# Reading a nanobody interface on an AlpA family protein

A histidine projects from one helix of the target and meets a cluster of aromatic side chains on the binder. The target is an AlpA family phage regulatory protein from Pseudomonadota, possibly a single domain of it, and the binder is a 112-residue nanobody. Every structure and binding effect here is computed rather than measured.

Target sequence: MPSAYQSTKDLCERFRCSSRTLFRRMRRADNPFPAPAIAHAGSFNLWDADEVSAWETHERERSRNALTSFPAAASLGGQP

Starting nanobody: EVQLVESGGGLVQAGGSLRLSCVASGITKPMRNTAWYRQPPGNERDWVATIATDFTNYADSVKGRFTVSRDNAKNTLYLQMNSLEPEDTATYYCWDNYNGIWGQGTLVTVSS

This is the structural model for those sequences.
């Protein structure tokens, strides 16, 4: 059963990026990556998978205008 | 039904000001990352401003003139536009990332 939340490691695997890249995206001006839905001092971060997927959809629309990037993630089936 | 509705657009003289509102209704998730975009006549949609949980950012073309804000209790996003120029003419759209939805747009026309 798929989790509603994804950890930093889950997101790095999903997007094939480093954690440094992930956190840099959270500070980006246009279409920043969402903040964790659950974050406590001294605990791990969890992102809502639906929020991340909505971000990804918008990111693909933004990137398509240049069409110099290969959209990898949304071509996989199996979204809930 | 999740819906974003923009308002406050209209015709204004160069140098003038407008305040746009974007009211979210029927949302099932809180507003976290939200943004304003605009589409000038005959052109692509351009990013204008972002308001996230803990920061804001602006396109270079609007810095110092536009201010984005949000009232989470009212589920409402605002764009205060000052010192308007003819190149600011566009249909302005709001975007709510967590709910994954666009508004339908409000037209701003700036005449010289």
């Amino acid at each position: 059963m798929p989790s509603a939340y994804q950890s930093t490691k889950d997101l790095c695997e999903r997007f094939r990026c480093s954690s440094r890249t992930l956190f840099r995206r959270m500070r980006r001006a246009d279409n920043p990556f969402p903040a964790p839905a659950i974050a406590h001092a001294g605990s791990f971060n969890l992102w809502d998978a639906d929020e991340v997927s909505a971000w990804e959809t918008h990111e693909r629309e933004r990137s398509r205008n240049a069409l110099t990037s290969f959209p990898a993630a949304a071509s996989l089936g199996g979204q809930p | 039904e999740v819906q974003l509705v923009e308002s406050g657009g209209g015709l204004v003289q160069a140098g003038g000001s407008l305040r746009l509102s974007c009211v979210a209704s029927g949302i099932t998730k809180p507003m976290r990352n939200t943004a304003w975009y605009r589409q000038p006549p005959g052109n692509e949609r351009d990013w204008v401003a972002t308001i996230a949980t803990d920061f804001t950012n602006y396109a270079d073309s609007v810095k110092g003139r536009f201010t984005v804000s949000r009232d989470n209790a009212k589920n409402t996003l605002y764009l205060q536009m000052n010192s308007l120029e003819p190149e600011d003419t566009a249909t302005y759209y709001c975007w709510d990332n967590y709910n994954g939805i666009w508004g339908q747009g409000t037209l701003v026309t700036v005449s010289s």

Numbering is sequential along each chain, with no antibody scheme. That histidine is target H58, and the site also includes a proline-rich loop around target P32 and an acidic patch around target E51. Residues belong to the binder unless marked as the target's. The starting nanobody is the first running best.

## 1. N57F+Y98H

Problem: Would N57F+Y98H make the binder better?

Solution: Probably not; its predicted binding looks worse. In the starting design, N57 in CDR2 rests against target A29, while Y98 in CDR3 hydrogen-bonds to target D48 and touches target E51. The shorter histidine may not reach as far, but the mutant has no reliable pose to check.

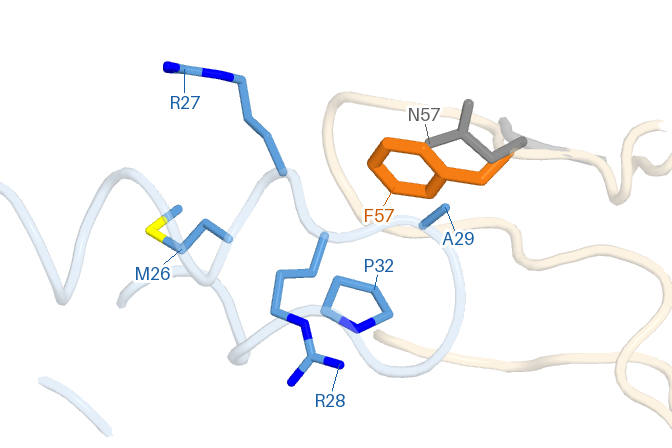
N57F near target R27, A29 and P32, with the old side chain gray, the new one orange and target residues blue. Here and below, any dashes link polar atoms that lie close in one sampled model; the text counts only contacts that most of the models share.

## 2. N97R+Y98R

Problem: Does N97R+Y98R hold the target more firmly than the running best does?

Solution: No, far less firmly, by prediction. N97 in CDR3 lies against target W55 and hydrogen-bonds to its backbone. Arginines might seem suited to the nearby acids, yet no convincing complex emerges. Position 97 may lack room for so long a side chain.

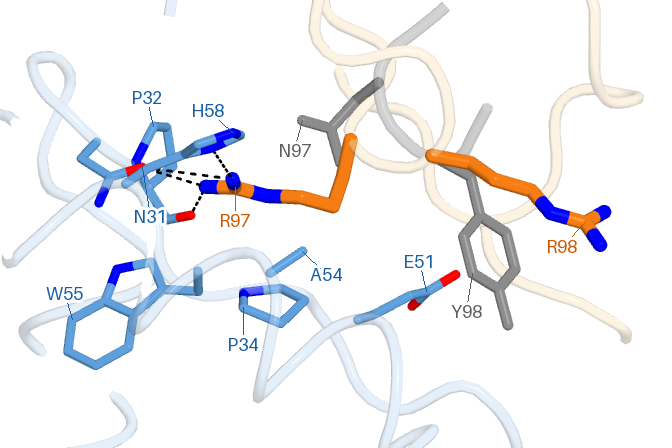
N97R+Y98R near target P34, E51 and W55.

## 3. R32W+F55Y+N97Q

Problem: How would you describe the impact of R32W+F55Y+N97Q on binding?

Solution: Strongly negative, the prediction suggests. R32 in CDR1 forms a salt bridge with target E51 and hydrogen-bonds to the backbone of target A35 and P36, a combination tryptophan cannot reproduce. F55 in CDR2 covers target R27 and P32. With the new pose uncertain, no single mutation can be blamed.

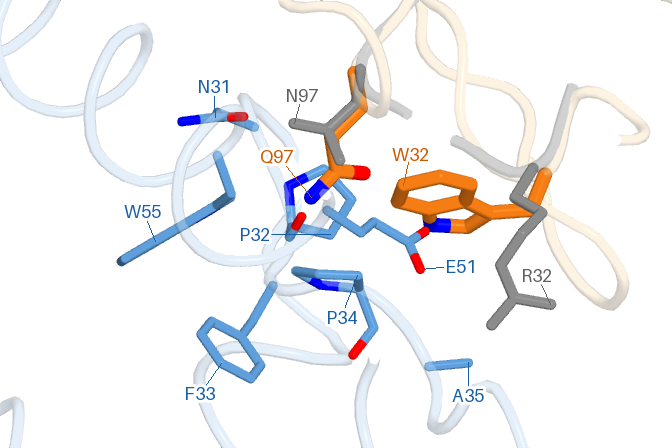
N97Q and R32W overlaid on the earlier pose, near target A35, E51 and W55.

## 4. N33K+D54N+G100P

Problem: Relative to the running best, is N33K+D54N+G100P a tighter or a looser binder?

Solution: Much looser, as modelled. N33 in CDR1 hydrogen-bonds to the backbone of target P32, while D54 and G100 only graze target R27 and A54, respectively. The mutant finds no clear placement. Lysine may crowd the target loop, or proline may distort CDR3.

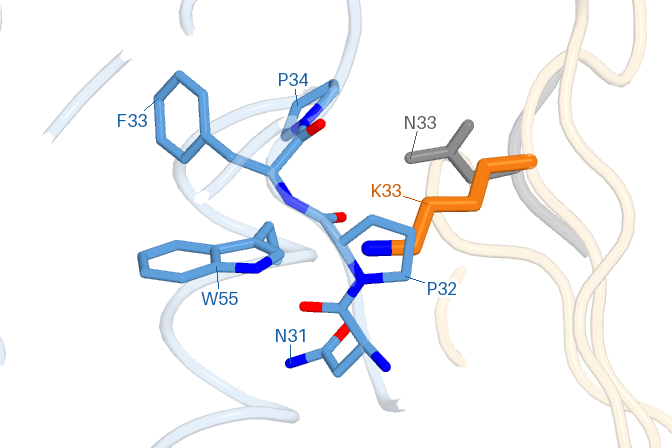
N33K overlaid on the earlier pose, near target P32, F33 and P34.

## 5. N33V+W95N

Problem: Would N33V+W95N improve the binder?

Solution: Probably not; computed binding is far worse. Valine's side chain cannot hydrogen-bond to target P32 as N33 does, and asparagine lacks the broad ring that W95 in CDR3 lays against target H58. Either loss could matter, though the new contacts are unresolved.

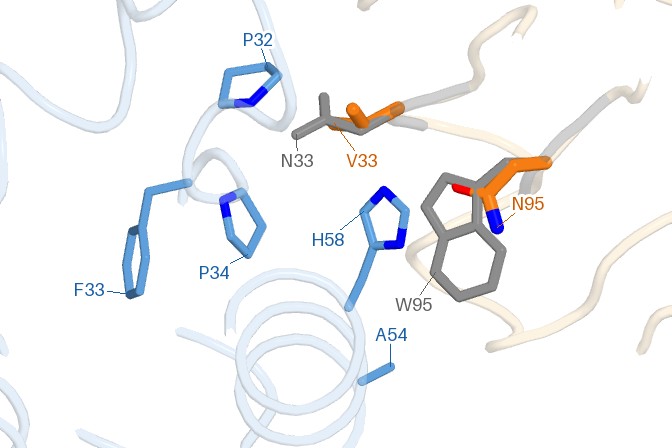
N33V+W95N overlaid on the earlier pose, near target P32 and H58.

## 6. R32E+F55T+N97D

Problem: Does R32E+F55T+N97D leave the target more firmly bound?

Solution: No, the expected grip is far weaker, with no dependable pose. Replacing R32 with glutamate would put like charges together at target E51, and D97 adds another acid nearby. Threonine also gives up the ring that covers target P32.

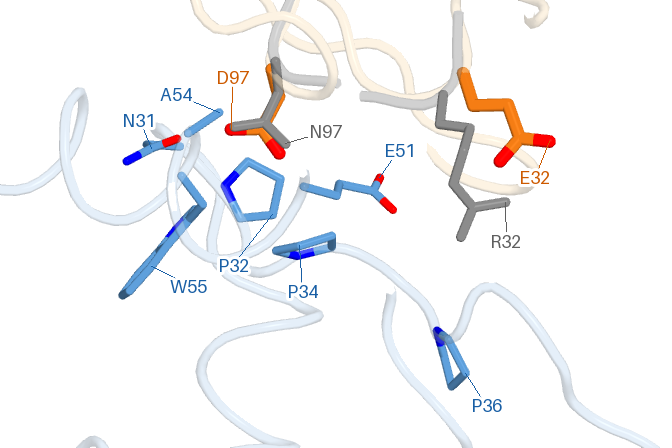
N97D and R32E overlaid on the earlier pose, near target P36, E51 and W55.

## 7. R32K+N33R

Problem: What impact does R32K+N33R have on binding?

Solution: A large negative one is predicted, and the docking is uncertain. Lysine keeps the charge but lacks the branched guanidinium group with which R32 can engage both target E51 and the target backbone. R33 might separately crowd target P32.

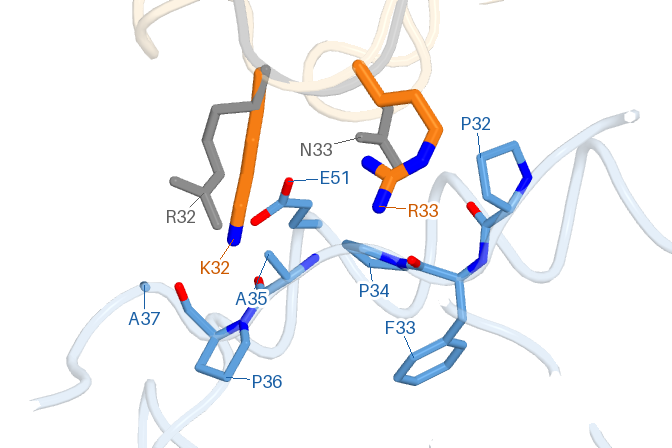
N33R and R32K overlaid on the earlier pose, near target P32, A35, P36 and E51.

## 8. N57R+N97Q+Y98R

Problem: Is N57R+N97Q+Y98R tighter or looser than the running best?

Solution: Tighter, by prediction, so it becomes the running best. Position 97 leaves target W55 for the loop: glutamine hydrogen-bonds to target N31 and the backbone of target P32, and rests on target P34. N33 loses its own bond to that backbone. R98 keeps contact with target E51 but gives up tyrosine's bond to target D48. R57 still touches target A29, despite the like charge of target R27 nearby.

Elsewhere, K29 gains a salt bridge with target D48, and hydrogen bonds form from W47 to the backbone of target A29 and from W95 to target H58. The credit cannot be divided. N97Q and Y98R each appear in an earlier, poorer mutant, so their companions seem to matter.

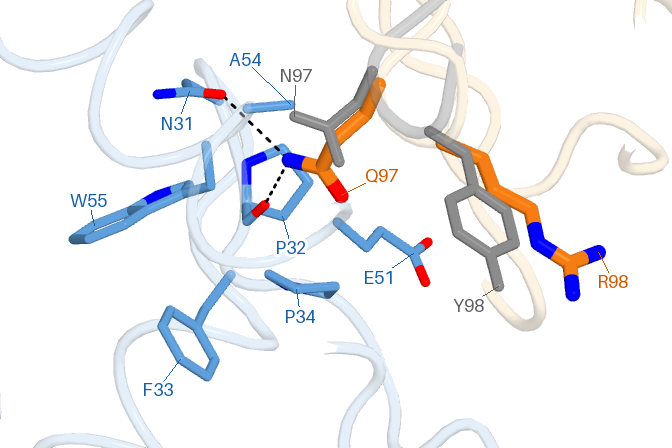
N97Q+Y98R near target N31, P32, P34 and E51.

## 9. D54G+Q97L

Problem: Would D54G+Q97L make the binder better?

Solution: Probably not; predicted binding looks worse. In the running best, D54 in CDR2 forms a salt bridge with target R27, which glycine forfeits. L97 touches target P34, E51, A54 and W55 but loses glutamine's hydrogen bonds. N33 regains its bond, while W47 and W95 lose theirs. Greasy contact apparently fails to repay the polar losses.

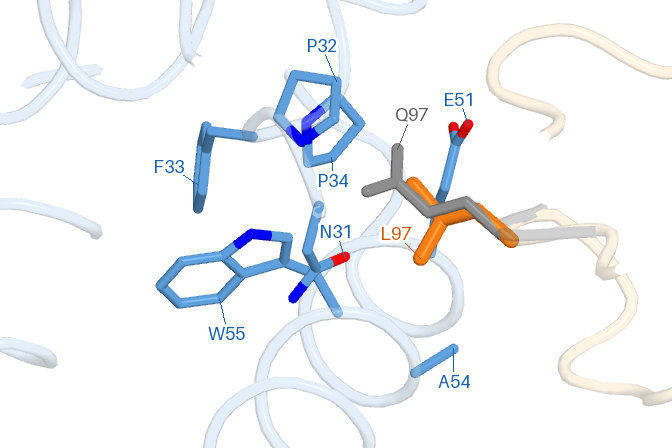
Q97L near target P34, E51, A54 and W55.

## 10. K29D+R32I+F55W

Problem: Does K29D+R32I+F55W secure the target more firmly?

Solution: No, far less firmly in the model. K29 in CDR1 pairs with target D48 and D50, and R32 with target E51, but neither replacement keeps a lasting contact. The new tryptophan stays on target P32 and trades target R27 for A29. R98 picks up a salt bridge with target E51, apparently too little compensation.

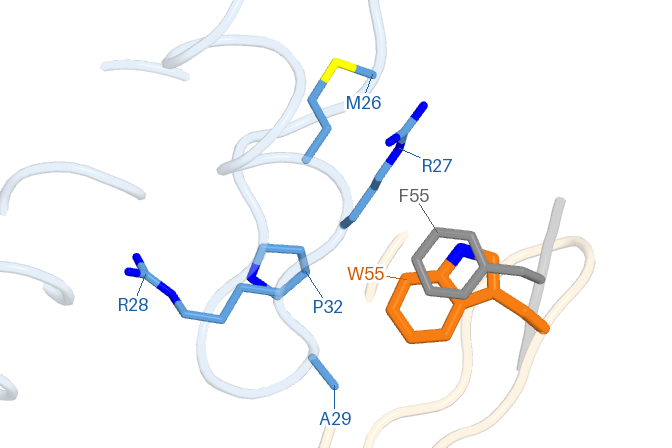
F55W near target R27, A29 and P32.

## 11. W95L+Q97F

Problem: How would you describe the effect of W95L+Q97F?

Solution: Strongly negative for binding, most likely. L95 only brushes target H58, where tryptophan offers a ring and a hydrogen bond. F97 touches target N31, P32 and H58 without glutamine's polar bonds. The pose shifts and Y37 loses target H58 too, which suggests that these CDR3 residues help seat the framework.

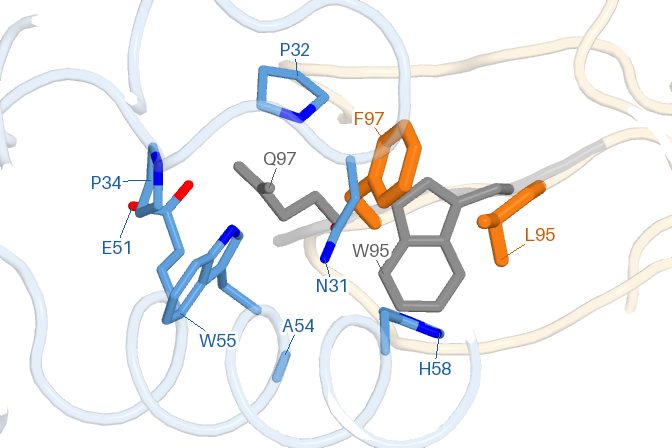
Q97F and W95L near target N31, P32 and H58.

## 12. K29R+W95Q+G100K

Problem: Is K29R+W95Q+G100K a tighter or a looser binder?

Solution: Much looser, by prediction, with no trustworthy pose. Arginine preserves the charge facing target D48 and D50, but glutamine removes the ring against target H58, and lysine adds bulk beside target A54. The lost ring is a plausible cause, though it is not isolated.

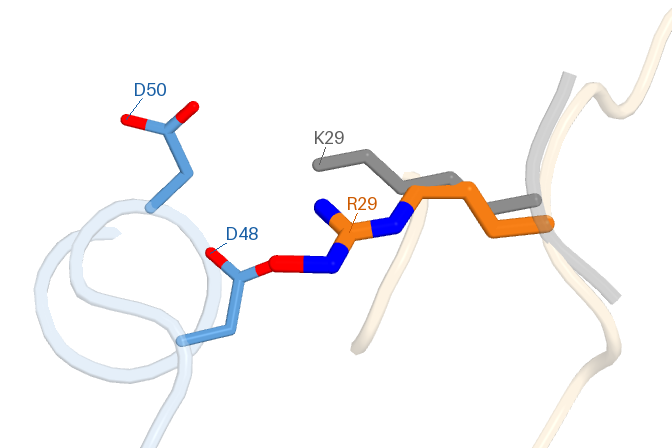
K29R near target D48 and D50.

## 13. R57S+G100F

Problem: Would R57S+G100F be an improvement?

Solution: Probably not; modelled binding is far worse. S57 keeps contact with target A29 and removes the like charge near target R27, while F100 reaches target A54 and T57. N33 gains bonds to the target backbone and R98 a salt bridge with target E51, but W47 and W95 lose their hydrogen bonds. These mixed changes do not explain so large a drop.

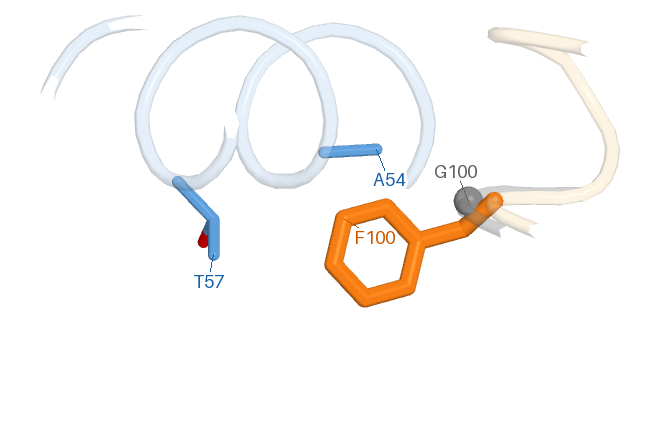
G100F near target A54 and T57.

## 14. T50S+D54N+R98K

Problem: Does T50S+D54N+R98K hold the target more firmly?

Solution: No, far less firmly, according to a prediction that leaves the pose unsettled. T50 in CDR2 hydrogen-bonds to the backbone of target A29 and touches target P32. Serine drops its methyl group, N54 lacks the charge for target R27, and K98 changes the group beside target E51. Conservative substitutions may add up.

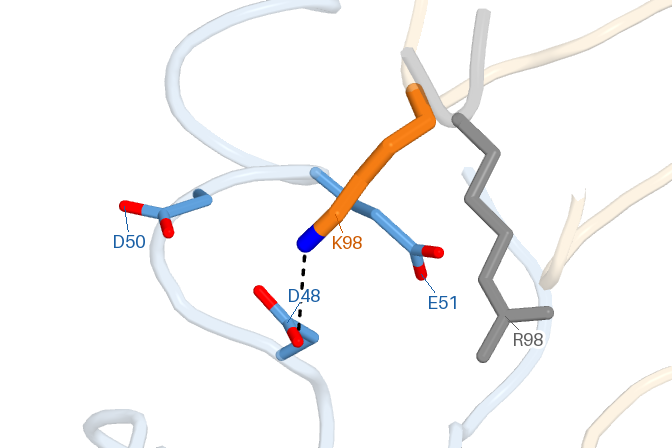
R98K near target D48, D50 and E51.

## 15. F55W+G100Y

Problem: What is the impact of F55W+G100Y on binding?

Solution: Markedly negative, as computed. Tryptophan again exchanges target R27 for A29 while staying on target P32. Y100 goes well beyond glycine, touching target A54, T57 and H58 and hydrogen-bonding to target E61. However, Y37 loses its bond to target H58, so the added bulk may disturb the existing fit.

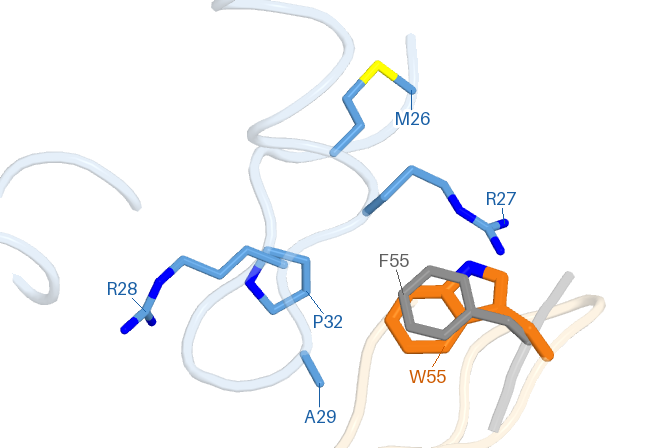
F55W near target R27, A29 and P32, with the old binder overlaid on the new pose.

## 16. R32M+F55Y

Problem: Relative to the running best, is R32M+F55Y tighter or looser?

Solution: Far looser, the prediction says, and no firm pose appears. Methionine is long but lacks the charge and hydrogen-bond donors that R32 offers target E51, A35 and P36. Tyrosine adds a hydroxyl to the ring beside target R27 and P32, at an unknown cost.

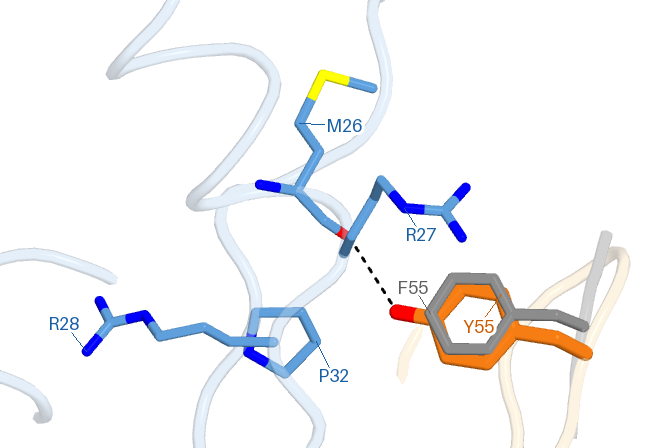
F55Y near target M26, R27 and P32.

## 17. R32N+W95L

Problem: Would R32N+W95L make the binder better?

Solution: Probably not; expected binding is far worse. N32 merely skims target A35, losing arginine's salt bridge and backbone bonds, and L95 hardly reaches target H58. Y37 and W47 lose hydrogen bonds as well. R98 again pairs with target E51 without rescuing the mutant.

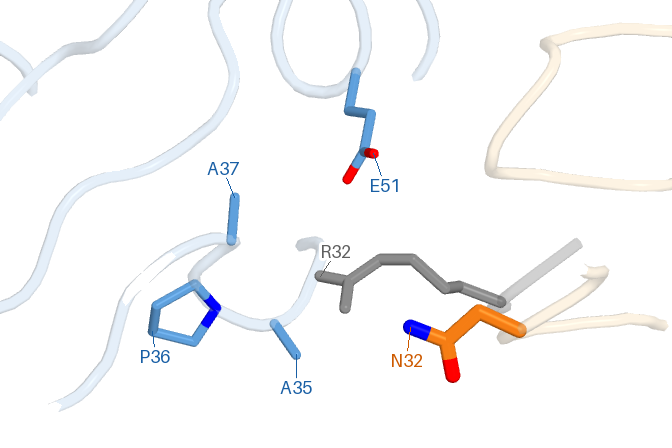
R32N near target A35, P36 and E51.

## 18. N33D+T50N+R98I

Problem: Does N33D+T50N+R98I leave the target more firmly bound?

Solution: No, predicted binding is far weaker and the arrangement unclear. N33 lightly touches target P32, F33 and P34, where a charge may be hard to bury. N50 alters threonine's fit against target A29 and P32, and I98 removes a positive charge beside target E51.

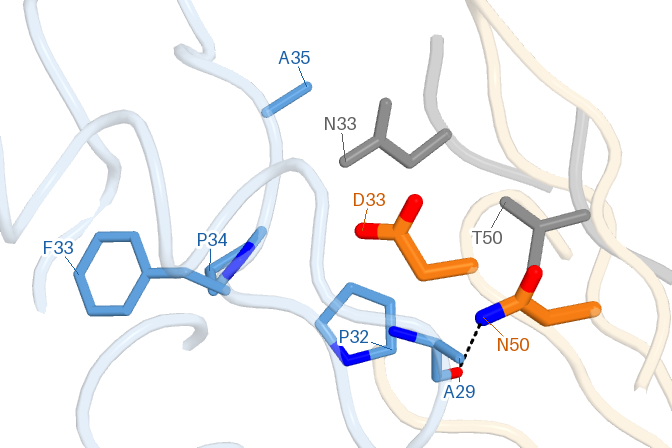
T50N and N33D near target A29, P32, F33 and P34.

## 19. T53V+N99R

Problem: How would you describe the impact of T53V+N99R on binding?

Solution: Positive, most likely, and this mutant becomes the running best. T53 in CDR2 only grazes target A35, whereas valine settles against it, plausibly because a methyl suits alanine better than a hydroxyl does. F55 also reaches target M26, while K29 loses its salt bridge with target D48. Neither N99 nor R99 makes a persistent contact, although the added charge could favor the acidic patch. Neither mutation is tested alone.

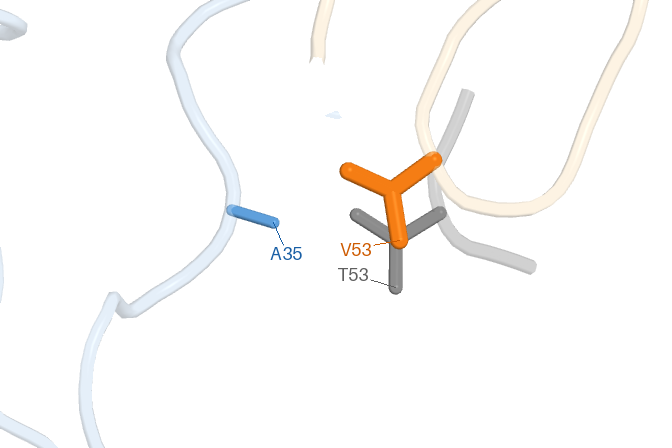
T53V near target A35.

## What this target wants from a binder

The overall best carries T53V+N57R+N97Q+Y98R+N99R. It is predicted to bind far better than the start, with moderate confidence in its interface.

Final nanobody: EVQLVESGGGLVQAGGSLRLSCVASGITKPMRNTAWYRQPPGNERDWVATIAVDFTRYADSVKGRFTVSRDNAKNTLYLQMNSLEPEDTATYYCWDQRRGIWGQGTLVTVSS

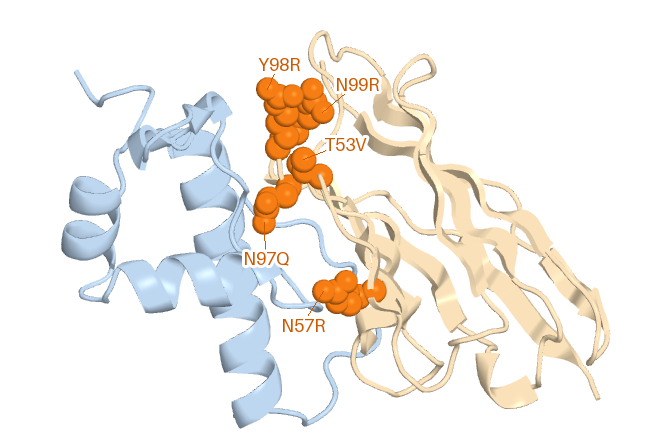
The final complex, with the target pale blue, the binder pale orange and the mutated side chains as orange spheres.

The predictions favor arginine at binder position 32, linking target E51 to the backbone of target A35 and P36, and an aromatic cluster of Y37, W95 and W102 around target H58. Along the target loop, they favor W47 against target A29 and D30, T50 bonded to the backbone of target A29, and F55 over target M26, R27 and P32. Q97 supplies a polar bond to the backbone of target P32, V53 a small hydrophobic contact with target A35, and D54 an acid for target R27. Arginines at 57, 98 and 99 accompany the gains, though their individual roles are uncertain.

The predictions disfavor replacing R32, F55 or W95, putting a hydrophobic residue at 97, or enlarging G100, even when new contacts appear. Every mutant combines several mutations, so these are patterns rather than proven effects of single residues.